Scientist: Our target is the molybdopterin synthase sulfur carrier subunit from Candidatus Aeolococcus gillhamiae: MTGSAPPLEIRVLLFGMLRERLHAARLCIHEPVATVSELWDVVTTGRPDVATTRGSVRCACNLEYCQWDAPLTNGDEVAFMPPVCGG

The starting binder is this nanobody: EVQLVESGGGLVQPGGSLRLSCAASGRTSNTYNIGWYRQAPGKGRELVAGIEVARDETGYADSVKGRFTISRDNAKNTLYLQMNSLRPEDTAVYYCAFLLVRRDGDVLDLSLYWGQGTLVTVSS

Co-folded model of the target and the binder:
Amino acid sequence: MTGSAPPLEIRVLLFGMLRERLHAARLCIHEPVATVSELWDVVTTGRPDVATTRGSVRCACNLEYCQWDAPLTNGDEVAFMPPVCGG
Amino acid sequence: EVQLVESGGGLVQPGGSLRLSCAASGRTSNTYNIGWYRQAPGKGRELVAGIEVARDETGYADSVKGRFTISRDNAKNTLYLQMNSLRPEDTAVYYCAFLLVRRDGDVLDLSLYWGQGTLVTVSS
Repeated sequence: MTGSAPPLEIRVLLFGMLRERLHAARLCIHEPVATVSELWDVVTTGRPDVATTRGSVRCACNLEYCQWDAPLTNGDEVAFMPPVCGG
Repeated sequence: EVQLVESGGGLVQPGGSLRLSCAASGRTSNTYNIGWYRQAPGKGRELVAGIEVARDETGYADSVKGRFTISRDNAKNTLYLQMNSLRPEDTAVYYCAFLLVRRDGDVLDLSLYWGQGTLVTVSS
């Protein structure tokens, strides 16, 4: 082993009510998250009221819509996009 | 940098109560958010209660609202989860988590720390 694995660096962009409720537009996560779903869990730690909105949130990885089980690679950028008005 | 140790789990009858504790050591001055998660056998990890530290606001998953209370004692650097009216569905390993923050310009740099977990079994 060449020592510890390098930490993953994942950039996160938050929009709409996620930006408002989480009080941040841009995050940098240095956790060994494997999927978009795990990234969401880190981002929403301490806010179960926000975490439960996942079913209405769309995610994109590197400017392409993705599934919650999509794998992550160092340097990826993930956007979480809540619904716009009207449902 | 942060070590978390949960305690207080055990076997309890439906309708009973338990109080979980999470002792934190190391540097916690830059804590962004704090939470309790649980993981039932064969299921994913679920966030059940949390504190937004800057605003000292608590939140709960619908499944535990009204039954569980999250609190903390800053002097003891300890997080608590009071669990009342326990149900068999609450059986899980419970984990505390601290989300630490470092500001780098206009970006929040977040790191998550977990404890080892404490088992809660609710069975008649």

How does it sit?

Colleague: Every structure and binding effect here is computed, not measured, and numbering runs sequentially along each chain rather than by an antibody scheme. The binder's CDR3 lies along the target strand from Arg26 to Glu31, pairing backbones through Leu108 and Leu110. Binder Asn33, Tyr37, Leu47 and Glu52 meet the target's Thr45 to Pro48 stretch, while Tyr32 and Arg55 reach target Leu22 and His23.

Scientist: Binder Gly59, in CDR2, only grazes target Pro48. Does the G59D mutant hold the target more tightly?

Colleague: Seemingly not; its predicted grip loosens. Asp59 rests against Pro48 and hydrogen-bonds to the backbone of target Asp49, but that brings two negative charges together, which may outweigh the gain.

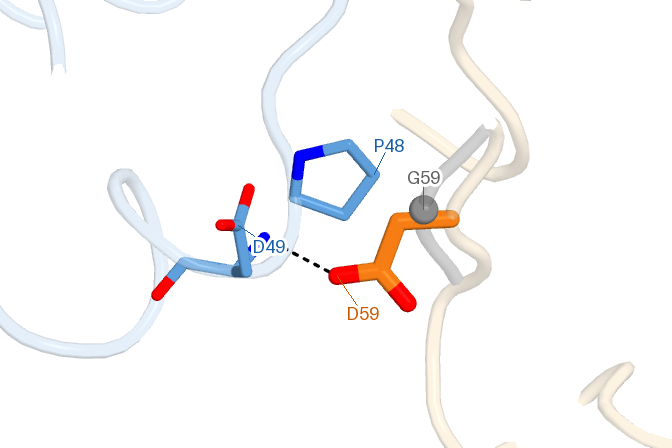
G59D near target Pro48 and Asp49, with the old side chain gray, the new one orange and target residues blue. The close-ups each come from a single predicted structure, whose polar contacts are dashed; the discussion ignores those that don't recur across predictions.

Scientist: Binder Tyr32, in CDR1, hydrogen-bonds to the backbone of target Leu22. How does binding shift, if at all, with Y32M?

Colleague: It shifts downward in the prediction. No reliable pose emerges, so any explanation is tentative, but methionine cannot replace tyrosine's hydroxyl.

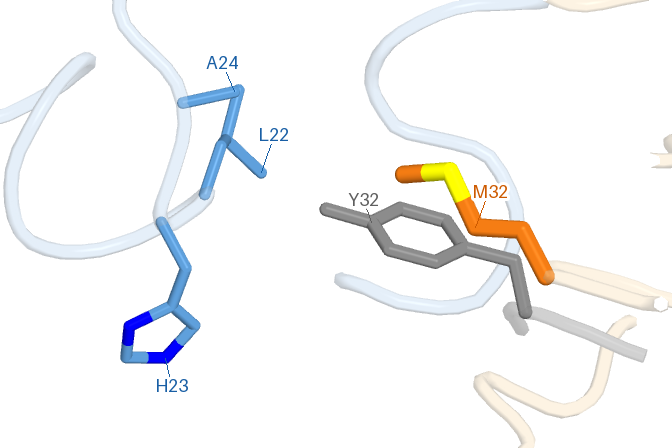
Y32M beside target Leu22, His23 and Ala24.

Scientist: Which direction does binding move with Y32R, at that same contact with Leu22?

Colleague: Downward, as modelled. Arg32 also bonds to the Leu22 backbone, so that bond alone apparently isn't enough; tyrosine's shape may matter here.

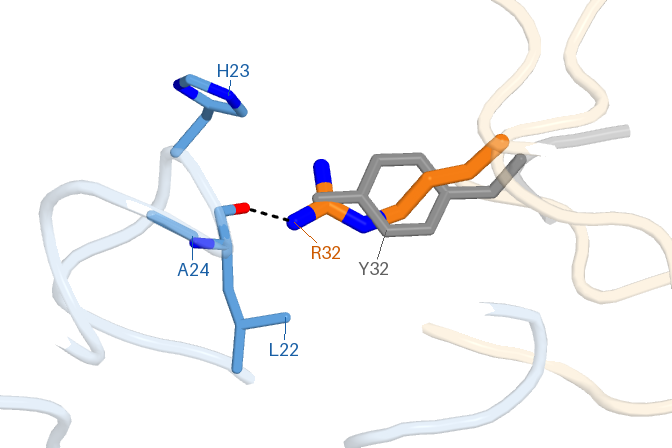
Y32R beside target Leu22, His23 and Ala24.

Scientist: Binder Ile51, in CDR2, just brushes target Gly46. Is I51H expected to enhance or reduce affinity?

Colleague: Expected to do neither, so Ile51 stays. His51 makes a backbone hydrogen bond with Gly46, but its side chain seems to add little.

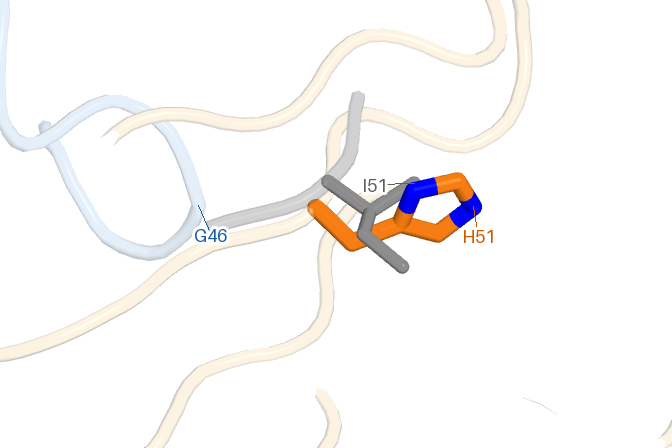
I51H near target Gly46.

Scientist: Binder Leu108 lies against target Ala24 and Leu27 and pairs backbones with Arg26 and Cys28; binder Asp109 hydrogen-bonds to target His30. Would switching to L108V+D109R improve our hit?

Colleague: No, it's a large predicted setback, with no dependable pose. Valine shortens a hydrophobic contact and arginine reverses a charge, but their effects can't be separated.

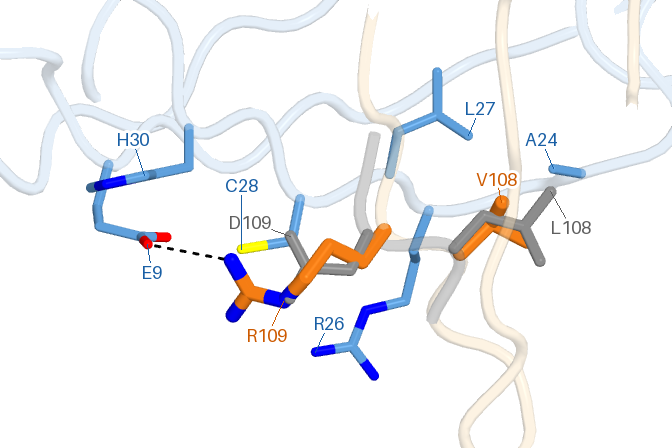
L108V+D109R among target residues including Ala24, Arg26, Leu27, Cys28 and His30.

Scientist: In CDR3, Leu99 touches target Thr45, while Leu110 nestles against target Leu27 and Ile29 and pairs backbones with Cys28 and His30. How would L99D+L110W change the interaction?

Colleague: It would weaken it greatly, by prediction, and the placement becomes uncertain. Burying aspartate's charge or fitting tryptophan's bulk could each be costly.

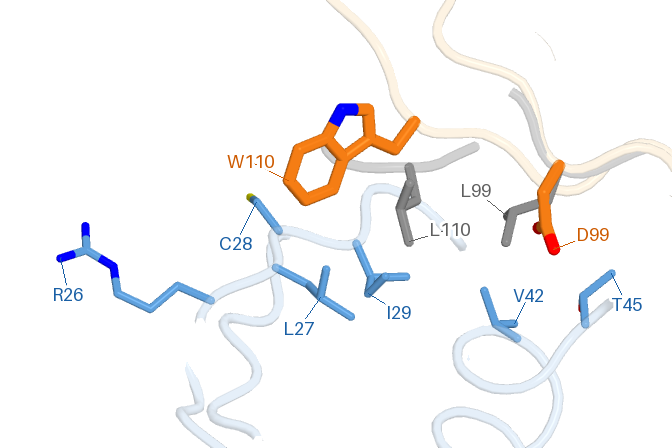
L99D+L110W laid onto the earlier design's pose, with target Leu27, Ile29, Val42 and Thr45 among the residues drawn.

Scientist: Binder Gly50, in CDR2, lightly touches target Gly46 and Pro48. Does G50N tighten the hold?

Colleague: Seemingly not; the modelled grip loosens sharply, without a trustworthy pose. This target loop may approach too closely to admit asparagine.

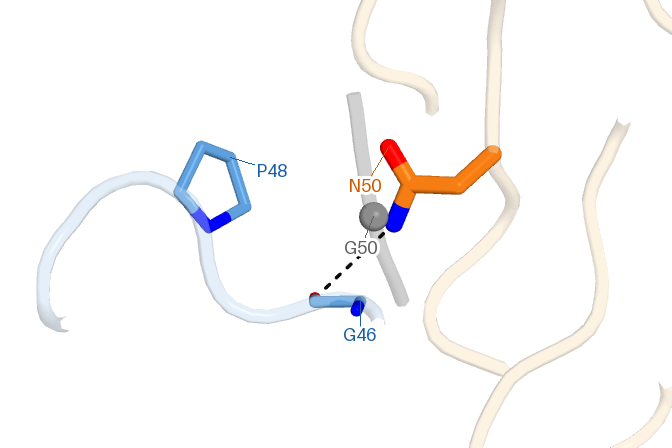
G50N near target Gly46 and Pro48.

Scientist: Back to binder Leu110, against target Leu27 and Ile29. Does binding shift with L110V?

Colleague: It's predicted to shift downward. Valine still touches both, but the backbone bond to His30 disappears, as does binder Val107's contact with Cys28. The shorter side chain probably fits less snugly.

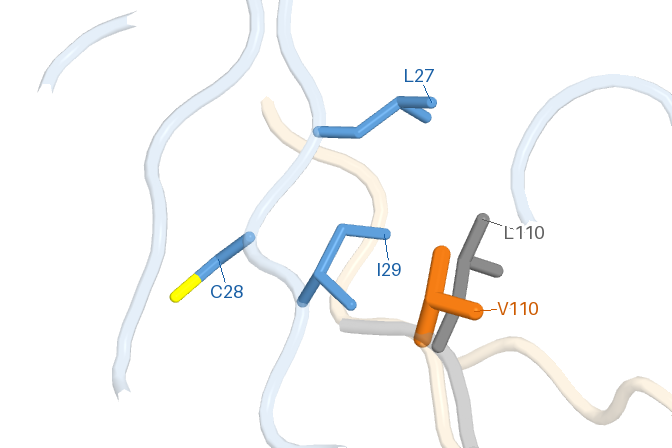
L110V beside target Leu27, Cys28 and Ile29.

Scientist: Binder Ser111, in CDR3, hardly reaches target Glu31. Which way does binding move with S111Y?

Colleague: Upward, in the prediction, making this the best design so far. Tyr111 leans against target His30, and binder Leu47 gains contact with Thr45. The ring plausibly covers surface that serine couldn't reach.

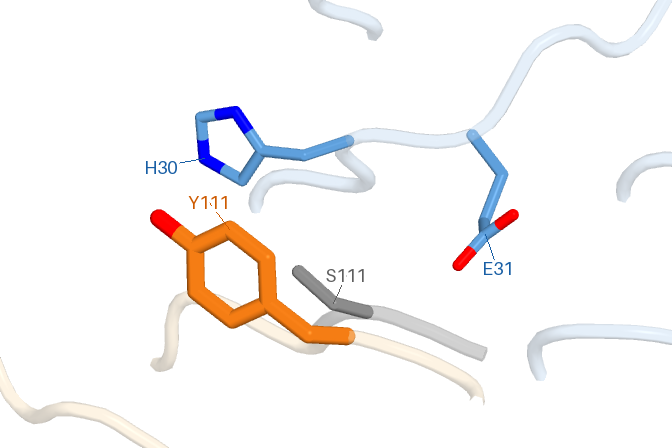
S111Y beside target His30 and Glu31.

Scientist: With Tyr111 in place, binder Tyr32 still bonds to target Leu22. Should Y32M enhance or reduce affinity now?

Colleague: It's expected to reduce it greatly. Met32 only skims Leu22, and binder Glu52 loses its hydrogen bond to target His23. Losing both bonds may loosen this edge.

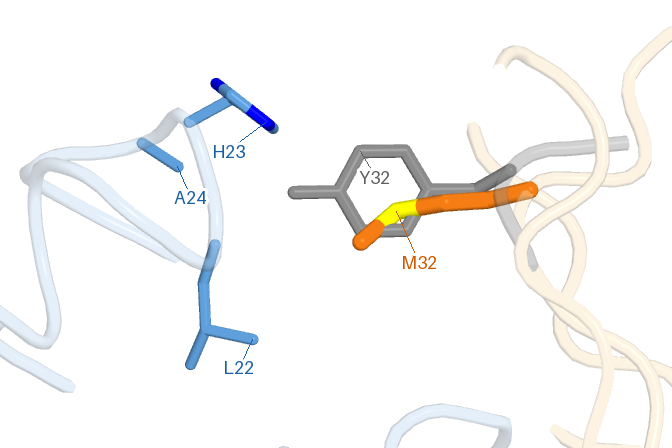
Y32M near target Leu22, His23 and Ala24.

Scientist: Binder Ala97, at the base of CDR3, grazes target Thr45. Would A97Q improve on the best design so far?

Colleague: No, it's a predicted setback, although Gln97 presses against Thr45 and hydrogen-bonds to it. The contacts don't explain this; perhaps glutamine crowds the site.

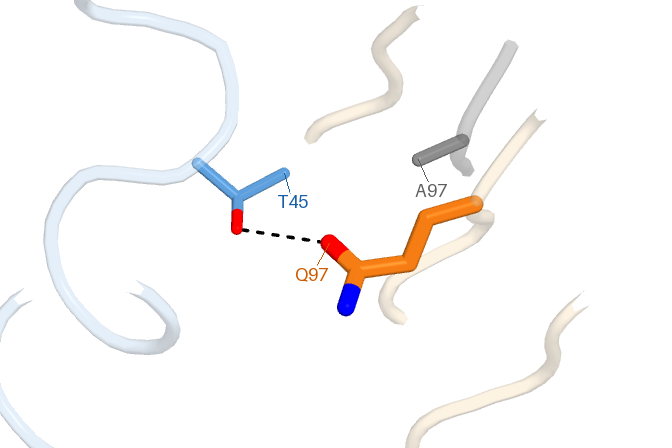
A97Q beside target Thr45.

Scientist: In CDR1, Thr31 has no lasting target contact, and Tyr32 has its bond to target Leu22. How would T31V+Y32M change the interaction?

Colleague: It would strengthen it greatly, as computed, and both replacements join Tyr111 in the best design so far. Val31 makes no steady contact, and Met32 scarcely meets Leu22. Elsewhere, binder Tyr37 trades its bonds to target Asp41 and Thr45 for one to the Gly46 backbone, binder Asn33 gains target Arg47, and binder Leu47 moves from Thr45 to Gly46.

Y32M alone fared badly in this background, so Val31 makes the difference, though it isn't tested without Met32. The pair may reshape CDR1 and reseat the binder.

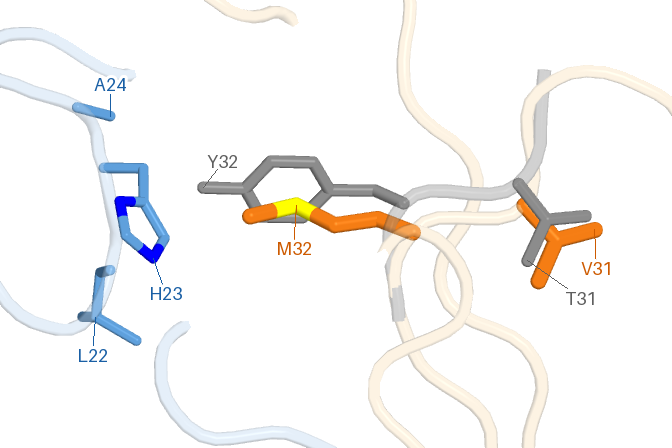
T31V+Y32M near target Leu22, His23 and Ala24.

Scientist: Binder Gly59 still only grazes target Pro48. Does the G59L mutant hold on more tightly?

Colleague: Seemingly not; its predicted grip is far looser, and no convincing pose remains. With aspartate also unfavorable, space or glycine's backbone flexibility may matter here, beyond charge.

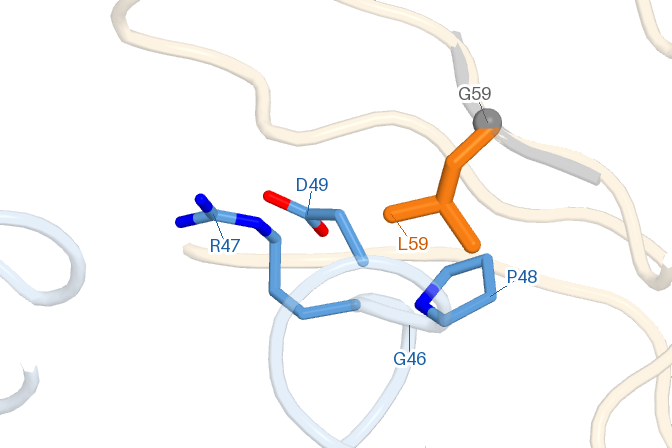
G59L laid onto the earlier design's pose, near target Gly46, Arg47, Pro48 and Asp49.

Scientist: Binder Tyr111 rests on target His30. How does binding shift with Y111T?

Colleague: Steeply downward, in the prediction. Threonine only brushes His30 and Glu31, and binder Asn33 and Tyr37 slip back toward their starting contacts. Like the serine comparison, this suggests that the large ring steadies the interface.

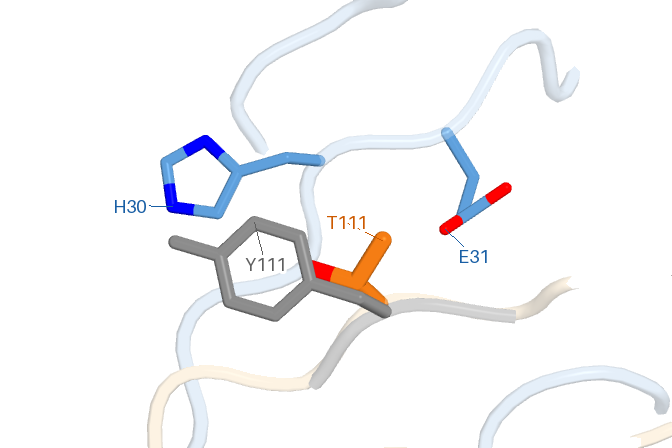
Y111T beside target His30 and Glu31.

Scientist: Which direction does binding move with L110M, where the binder's leucine meets target Leu27 and Ile29?

Colleague: Far downward, as modelled. Methionine keeps the same partners and backbone bonds, so the contacts offer no explanation. Leucine's branched shape may fit better than a flexible chain.

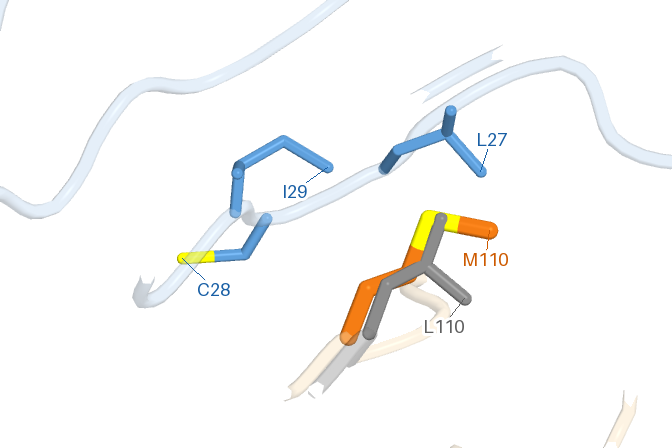
L110M beside target Leu27, Cys28 and Ile29.

Scientist: Binder Leu108 covers target Ala24 and Leu27; binder Leu112 touches target Glu31, Val42 and Thr45, with a backbone bond to Glu31. Is L108A+L112F expected to enhance or reduce affinity?

Colleague: Expected to reduce it greatly, with no reliable pose. Alanine could leave a gap and phenylalanine could crowd its neighbors, but neither can be singled out.

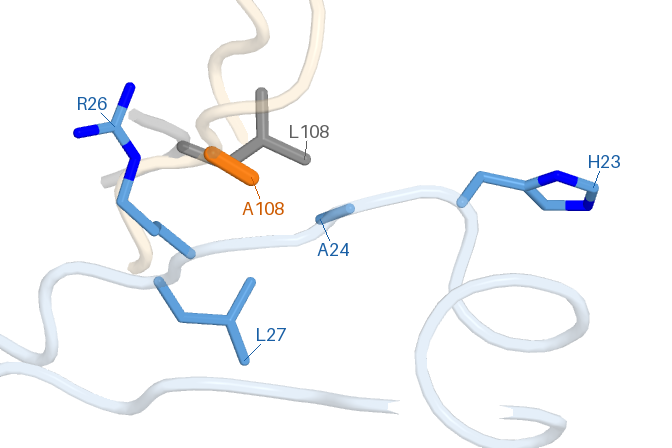
The L108A replacement of this pair, near target His23, Ala24, Arg26 and Leu27.

Scientist: Binder Asp109 touches and hydrogen-bonds to target His30. Would D109H improve our hit?

Colleague: Yes, it's a predicted improvement, and His109 joins the best design so far. It retains a hydrogen bond to His30 and also lies against target Cys28, so the ring probably adds packing while preserving the polar contact.

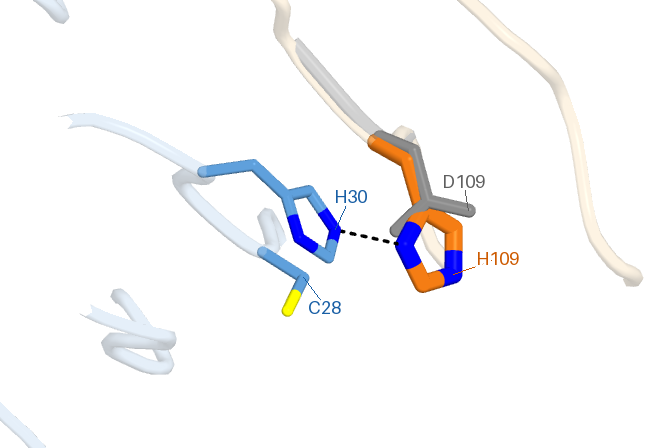
D109H beside target Cys28 and His30.

Scientist: Binder Ile34, in CDR1, makes only glancing contact with target Gly46. How would I34M change the interaction?

Colleague: It likely wouldn't change it, by prediction, so Ile34 stays. Methionine is just as marginal to Gly46, suggesting that this side chain contributes little directly.

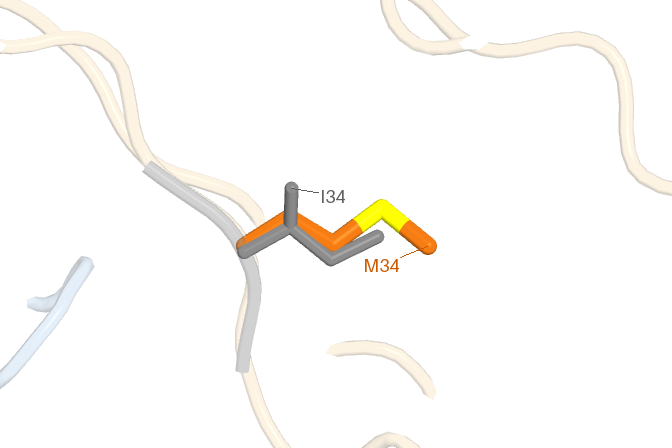
I34M, with no target residue close enough to be drawn.

Scientist: Does L110F, replacing the binder leucine against target Leu27 and Ile29, hold the target more tightly?

Colleague: Seemingly not; the computed grip loosens greatly. Phe110 additionally reaches target Val43, and binder Glu52 regains its bond to His23, but binder Leu112 loses its backbone bond to Glu31. The ring may disturb the strand pairing. Valine, methionine and phenylalanine all trail leucine, suggesting a need for precise shape.

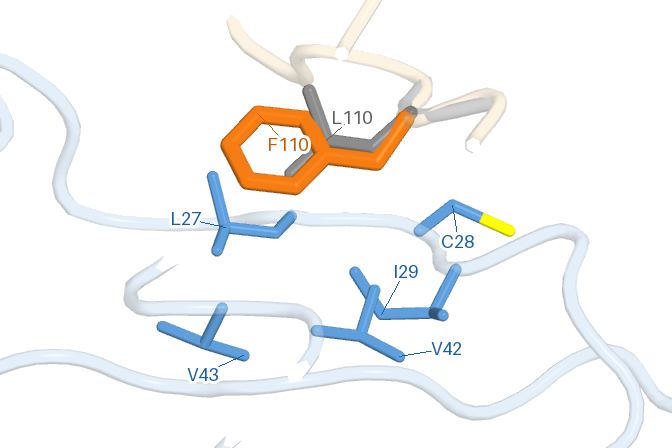
L110F among target Leu27, Cys28, Ile29, Val42 and Val43.

Scientist: Which design comes out best overall?

Colleague: The one carrying T31V+Y32M+D109H+S111Y, predicted to bind far better than the start, with a confidently modelled interface: EVQLVESGGGLVQPGGSLRLSCAASGRTSNVMNIGWYRQAPGKGRELVAGIEVARDETGYADSVKGRFTISRDNAKNTLYLQMNSLRPEDTAVYYCAFLLVRRDGDVLHLYLYWGQGTLVTVSS

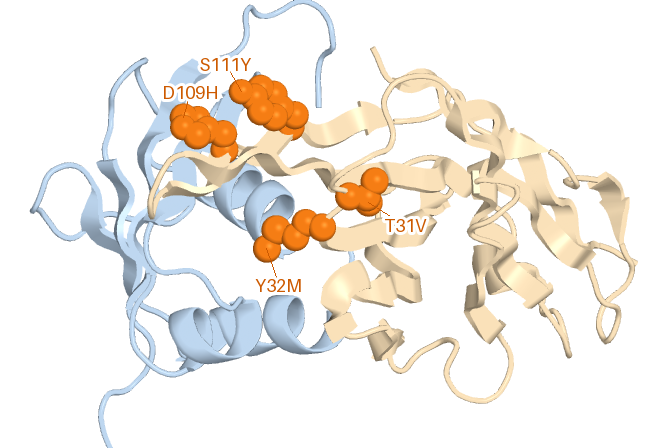
The whole final complex, with the target pale blue, the binder pale orange and side chains that differ from the start as orange spheres.

Scientist: What does this target want from a binder?

Colleague: The predictions favor a CDR3 paired along target Arg26 to Glu31. Binder position 110 prefers leucine against Leu27 and Ile29. Leucines at 99, 108 and 112 are worth keeping, though each is changed only within a pair. Rings suit the area around target His30: histidine at 109 and tyrosine at 111.

The best design also keeps salt bridges from binder Asp106 to target Arg26 and from Glu52 to target Arg47, plus Arg55's bond to His23. Binder Asn33, Tyr37 and Leu47 hold the Thr45 to Pro48 stretch, and beside it the predictions favor staying small, with Gly50, Gly59 and Ala97. They argue against placing a negative charge next to target Asp49, using Met32 without Val31, or enlarging a side chain merely to add contacts.